The target is UPF0102 protein SAMN05444285_12210, from Bacteroidota.

Target sequence: MVSTRELGDIAEGLAQDYLRKLGYEIKATNWYHGHLELDIVAQDGNELVIVEVKARSGLRYEHPSEAVTNSKIKRIVEAADAYIIEHESELDTRFDVITVIFFQQGHELEHFKDAFYPTM

Starting nanobody, numbered sequentially along its chain: DVQLVESGGGLVQPGGSLRLSCAASGDTSNILAMGWYRQAPGKQRELVATILSDGSTYYADSVKGRFTISRDNAKNTVYLQMNSLRPEDTAVYYCNALVKKGGGLFVDYWGQGTLVTVSS

A model of the two together, with the target as the first chain:
Amino acid sequence: MVSTRELGDIAEGLAQDYLRKLGYEIKATNWYHGHLELDIVAQDGNELVIVEVKARSGLRYEHPSEAVTNSKIKRIVEAADAYIIEHESELDTRFDVITVIFFQQGHELEHFKDAFYPTM
Amino acid sequence: DVQLVESGGGLVQPGGSLRLSCAASGDTSNILAMGWYRQAPGKQRELVATILSDGSTYYADSVKGRFTISRDNAKNTVYLQMNSLRPEDTAVYYCNALVKKGGGLFVDYWGQGTLVTVSS
Repeated sequence: MVSTRELGDIAEGLAQDYLRKLGYEIKATNWYHGHLELDIVAQDGNELVIVEVKARSGLRYEHPSEAVTNSKIKRIVEAADAYIIEHESELDTRFDVITVIFFQQGHELEHFKDAFYPTM
Repeated sequence: DVQLVESGGGLVQPGGSLRLSCAASGDTSNILAMGWYRQAPGKQRELVATILSDGSTYYADSVKGRFTISRDNAKNTVYLQMNSLRPEDTAVYYCNALVKKGGGLFVDYWGQGTLVTVSS
């Protein structure tokens, strides 16, 4: 029996591999700046991509962007800004969500590009 | 479904070379990437190399410059040329295919694995 924390860790690894297999460059994983955290920072061509990873067991459900609260979005945007400043990035920034859905045998992955936008 | 069959594993001395092969069969029309993972005893499975349908490649830092992935599209076969092998490369090597299922879904298919042992 796998815990919720363990599923999340497995899902993050699967998402990283998926992005690499599609030609993204992984810039950082589990990036911390104070209390701020980003799951994956990647580059897709000329875009900096901030990826939030979600893990689920069972059935697929409604659009993942609806499952990311406004509070969480604000924290992700704040963390992304800190990353951009620290690394002096000049790339346009995109925010994606990857959901990994675990079944008894295997998993499926959903990738939602431009899942949300920063709001000030 | 996609079926993957690996071959080419074996015992080799440090500094030696091996070439792994992986043939894909079944419903291969939606394969986006093929590649290789490895798993050493007591360690997590890690991505080693992948080749995308457009021919671009990814290599893990630990193998960059020593391993070369290539593809024969006519045979739906990928190869991993492993040069300058080290004891740390000892692992079971698994062929992997990333397949797009439609509707934003992606699935990994796996071979059975082939053992590579690098030892005096």

None of these binders has been made or tested, so all structures and outcomes are computed.

If Y58G and F106R were the only differences from the starting design, would binding remain the same?

Prediction: No, it falls sharply. The binder's Tyr58, in CDR2, hydrogen-bonds to and packs against target Arg20, while its CDR3 residue Phe106 rests on target Tyr18 and pairs backbones with target Leu109. With both rings gone, the binder cannot be placed reliably.

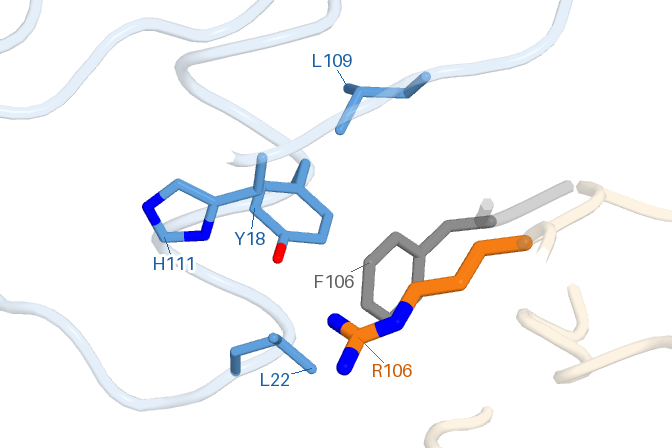
F106R overlaid on the earlier pose near target Tyr18 and Leu109, with the old side chain gray, the new one orange and target residues blue. Dashes in these pictures mark polar contacts in a single prediction; only those that persist from model to model count as bonds in the text.

In which direction do L52W and L98K shift affinity?

Prediction: Steeply downward. The binder's Leu52 (CDR2) lies against target Lys21 and Leu22, and its Leu98 (CDR3) against target Tyr18 and Leu22. The variant has no dependable pose. Tryptophan may crowd this helix, and lysine probably suits its greasy patch poorly.

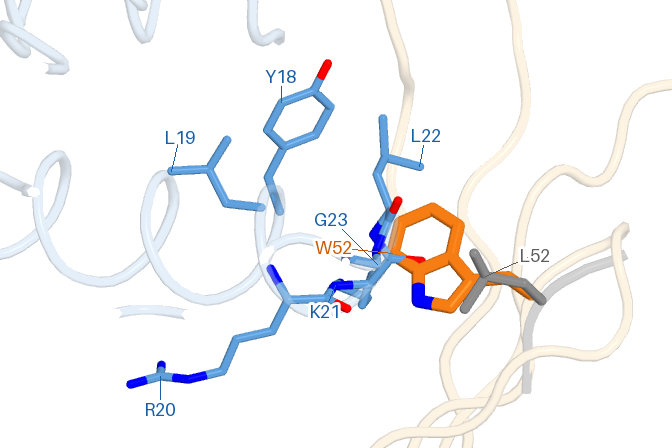
L52W overlaid on the earlier pose near target Lys21 and Leu22.

How is binding affected by L32V and F106Y?

Prediction: Positively. In CDR1, the binder's shorter Val32 only grazes target Leu22, on which Leu32 packed. Its Tyr106 keeps phenylalanine's contacts with target Tyr18 and Leu109, and its Gly104 gains a backbone hydrogen bond to target His111. That bond may explain the gain, though neither mutation can be credited alone. Both carry forward into the best design so far.

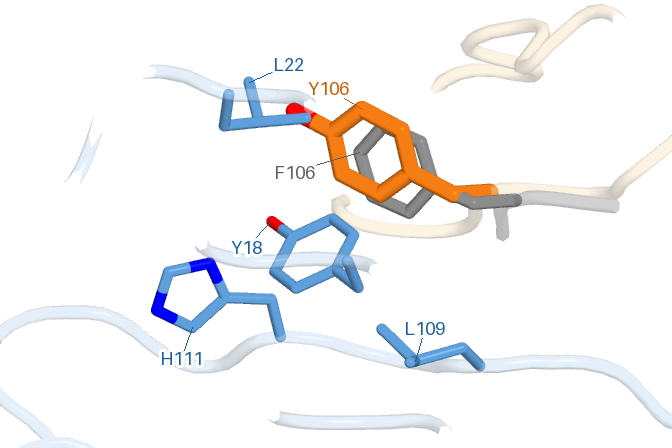
F106Y beside target Tyr18, Leu22, Leu109 and His111.

What do L98W and D108E do to the interaction?

Prediction: They loosen it greatly. In the best design so far, the binder's Leu98 packs on target Tyr18 and Lys21, and its Asp108 (CDR3) forms a salt bridge with that lysine. No convincing complex emerges. Glutamate keeps the charge, so its extra length or tryptophan's bulk may be responsible.

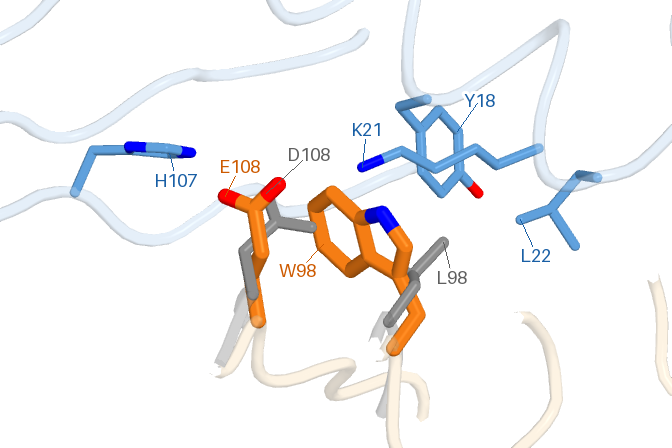
L98W and D108E overlaid on the earlier pose near target Tyr18, Lys21 and His107.

Hypothetically, would L105S and Y106L make this binder worse or better?

Prediction: Much worse, with no trustworthy placement. The binder's Leu105 only brushes target Glu108 and Leu109, whereas its Tyr106 packs on target Tyr18. Losing the ring is the likelier cause, since leucine is hydrophobic but offers no flat aromatic face.

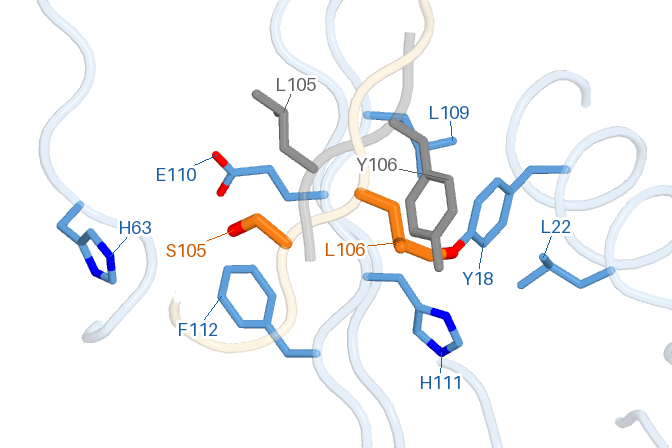
Y106L and L105S near target Tyr18, Leu109 and Glu110.

Is there any binding penalty from Y58E and Y106R?

Prediction: Yes, a large one. The binder gives up the rings that lie on target Arg20 and Tyr18, and its position becomes uncertain. Glutamate could in principle pair with arginine, but nothing suggests that it makes up for the lost packing.

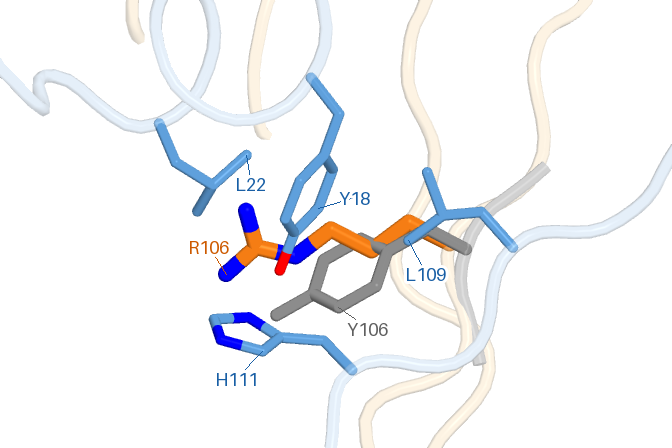
Y106R overlaid on the earlier pose near target Tyr18 and Leu109.

If only T50E and D108I distinguished a variant from the best design so far, would binding stay the same?

Prediction: No, it drops a long way. The binder's Thr50 (CDR2) packs on target Lys21, with which its Asp108 pairs. Isoleucine cannot form that salt bridge, and a glutamate at position 50 apparently does not compensate, as no reliable pose appears.

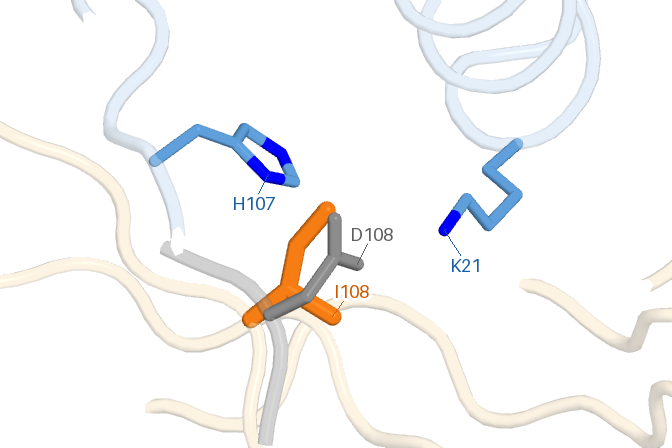
D108I overlaid on the earlier pose near target Lys21 and His107.

Which way do L52F and Y106K move affinity?

Prediction: Far downward, leaving the docking unresolved. Phenylalanine adds bulk where the binder's Leu52 meets target Lys21 and Leu22, while lysine puts a flexible, charged chain in place of the ring on target Tyr18. Either could spoil the fit.

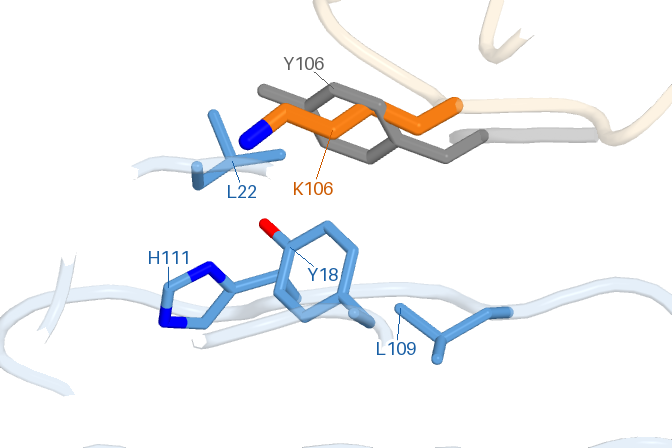
Y106K overlaid on the earlier pose near target Tyr18 and Leu109.

How does binding respond to G104Y and Y106N?

Prediction: Very negatively. The binder's Gly104 and Tyr106 pair through their backbones with target His111 and Leu109, on a strand. The variant finds no credible position. Glycine's flexibility may help this pairing, and small, polar asparagine probably covers target Tyr18 poorly.

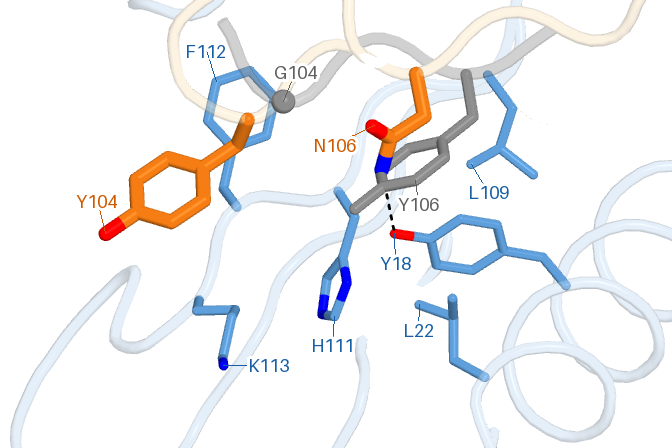
G104Y and Y106N near target Tyr18, Leu109 and His111.

What happens to the interaction with L105M and D108S?

Prediction: It loosens, and the binder docks differently. Its Met105 packs on target Val2, away from the strand that Leu105 brushed. Its Ser108 packs on and hydrogen-bonds to target Glu6, and the salt bridge to target Lys21 is lost. That bridge may help hold the original orientation.

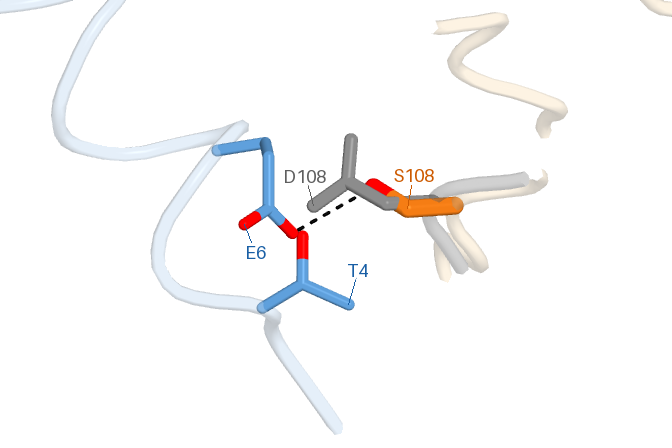
D108S near target Thr4 and Glu6, with the earlier binder superimposed.

Would V32W and T50Y make for a worse binder or a better one?

Prediction: A far worse one. The binder's Val32 and Thr50 sit by target Leu22 and Lys21. Their replacements land elsewhere in a changed pose, Trp32 on target Glu62 and Pro64, and Tyr50 on target His63 and Pro64. The original site may lack room for such large rings.

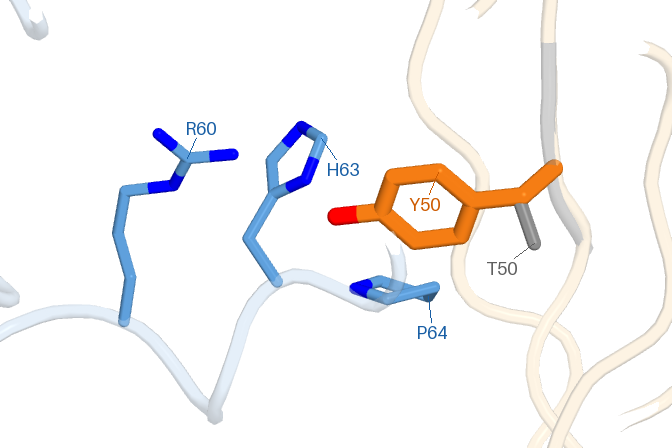
T50Y near target Arg60, His63 and Pro64, with the earlier binder superimposed.

Do Y58A and G103L carry a binding penalty?

Prediction: Yes, they do. The binder's Tyr58 packs on target Arg20, and its Gly103 (CDR3) skims target Glu110. Neither Ala58 nor Leu103 keeps a lasting contact. Alanine is probably too short to reach the arginine, and leucine may also restrict the loop.

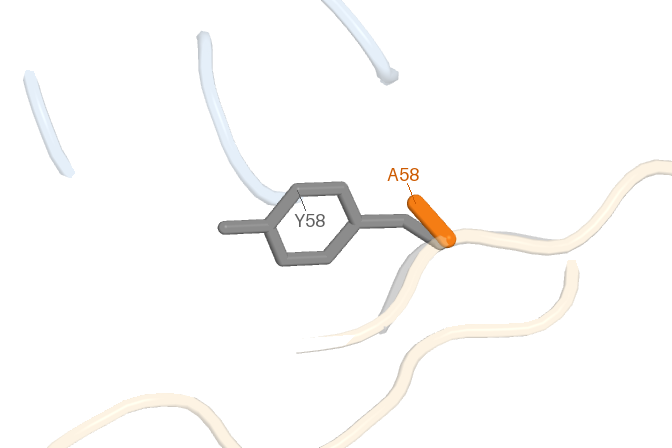
Y58A with the earlier binder superimposed and no target residue close enough to draw.

With A33K and Y106I as the only changes, would binding hold steady?

Prediction: No, it weakens greatly, and no clear pose remains. The binder's Ala33 (CDR1) packs on target Lys21, so a lysine here would probably bring like charges together. Isoleucine also removes the binder's aromatic contact with target Tyr18.

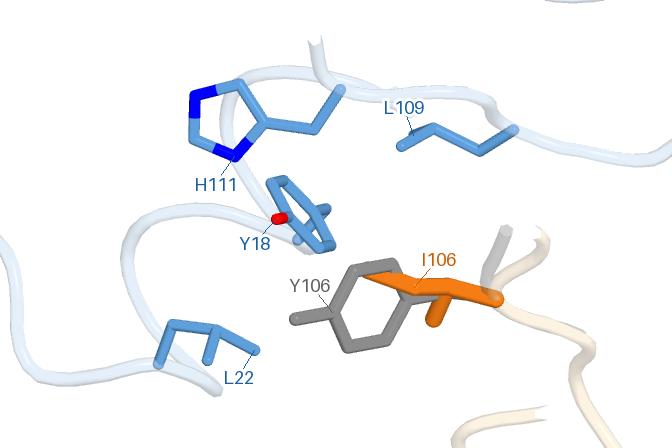
Y106I overlaid on the earlier pose near target Tyr18 and Leu109.

In which direction do A33W and Y106F push affinity?

Prediction: Sharply downward, with the binder's placement in doubt. Phe106 packs well enough on target Tyr18 in the starting design, so suspicion falls mainly on Trp33. It probably overfills the space where the binder's alanine meets target Lys21.

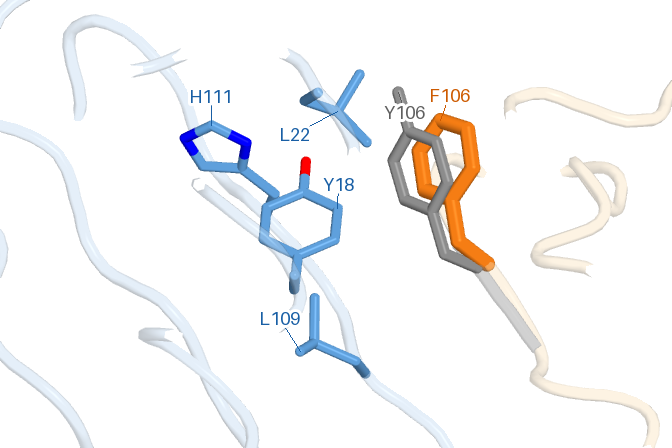
Y106F overlaid on the earlier pose near target Tyr18 and Leu109.

How do G104N and D108P affect binding?

Prediction: Very badly, and no firm binding mode emerges. Asparagine may disturb the backbone bond between the binder's Gly104 and target His111. Proline removes the charge that pairs with target Lys21 and also constrains the CDR3 backbone.

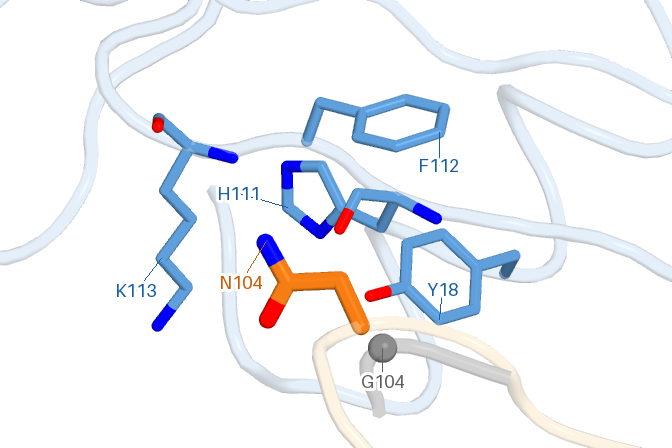
G104N overlaid on the earlier pose near target His111, Phe112 and Lys113.

What do L52A and V107R do to the interaction?

Prediction: They tighten it. The binder's Arg107 (CDR3) keeps valine's packing on target Glu108 and adds a salt bridge to it. Its Ala52 only grazes target Lys21, where Leu52 packed on both Lys21 and Leu22. Meanwhile, the binder's Val32 settles onto target Leu22 and its framework Tyr37 onto target Lys21. The charge pair is a plausible source of the gain, though the smaller alanine may help its neighbors fit. Both mutations are kept.

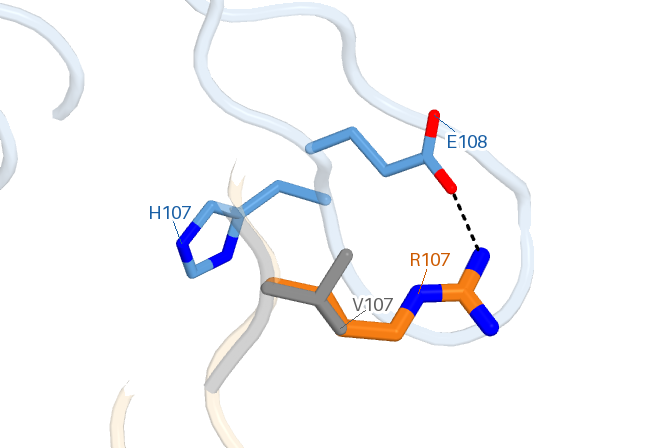
V107R beside target His107 and Glu108.

Which design is best overall?

Prediction: The one carrying L32V, L52A, F106Y and V107R. It is expected to bind far better than the starting design, and its interface is modelled with confidence.

Its sequence: DVQLVESGGGLVQPGGSLRLSCAASGDTSNIVAMGWYRQAPGKQRELVATIASDGSTYYADSVKGRFTISRDNAKNTVYLQMNSLRPEDTAVYYCNALVKKGGGLYRDYWGQGTLVTVSS

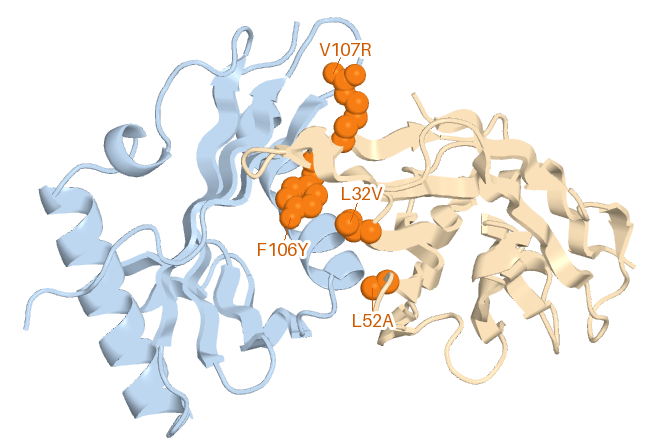
The final complex, with the target pale blue, the binder pale orange and the side chains that differ from the start as orange spheres.

What does this target want from a binder?

The predictions favor a binder that grips both a helix and a neighboring strand. On the helix, target Lys21 is central. It forms a salt bridge with the binder's Asp108, hydrogen-bonds to its Tyr37 and Asn96, and packs against its compact Ala33 and Thr50. The binder's Tyr37 and Leu47 also meet target Asp17, and its Tyr58 lies on target Arg20. Target Tyr18 and Leu22 suit hydrophobic partners: Leu98, Val32 and an aromatic ring at binder position 106, tyrosine in the best design.

Along the strand, the predictions favor backbone pairing from the binder's Gly104 and Tyr106 to target His111 and Leu109, with a positive side chain at binder position 107 facing target Glu108.

They disfavor large rings at binder positions 32, 33, 50, 52 and 98, new charges at 33, 50 and 98, loss of the rings at 58 and 106, and replacement of Gly104 or Asp108. Every round pairs two mutations, so these preferences for individual positions remain inferences.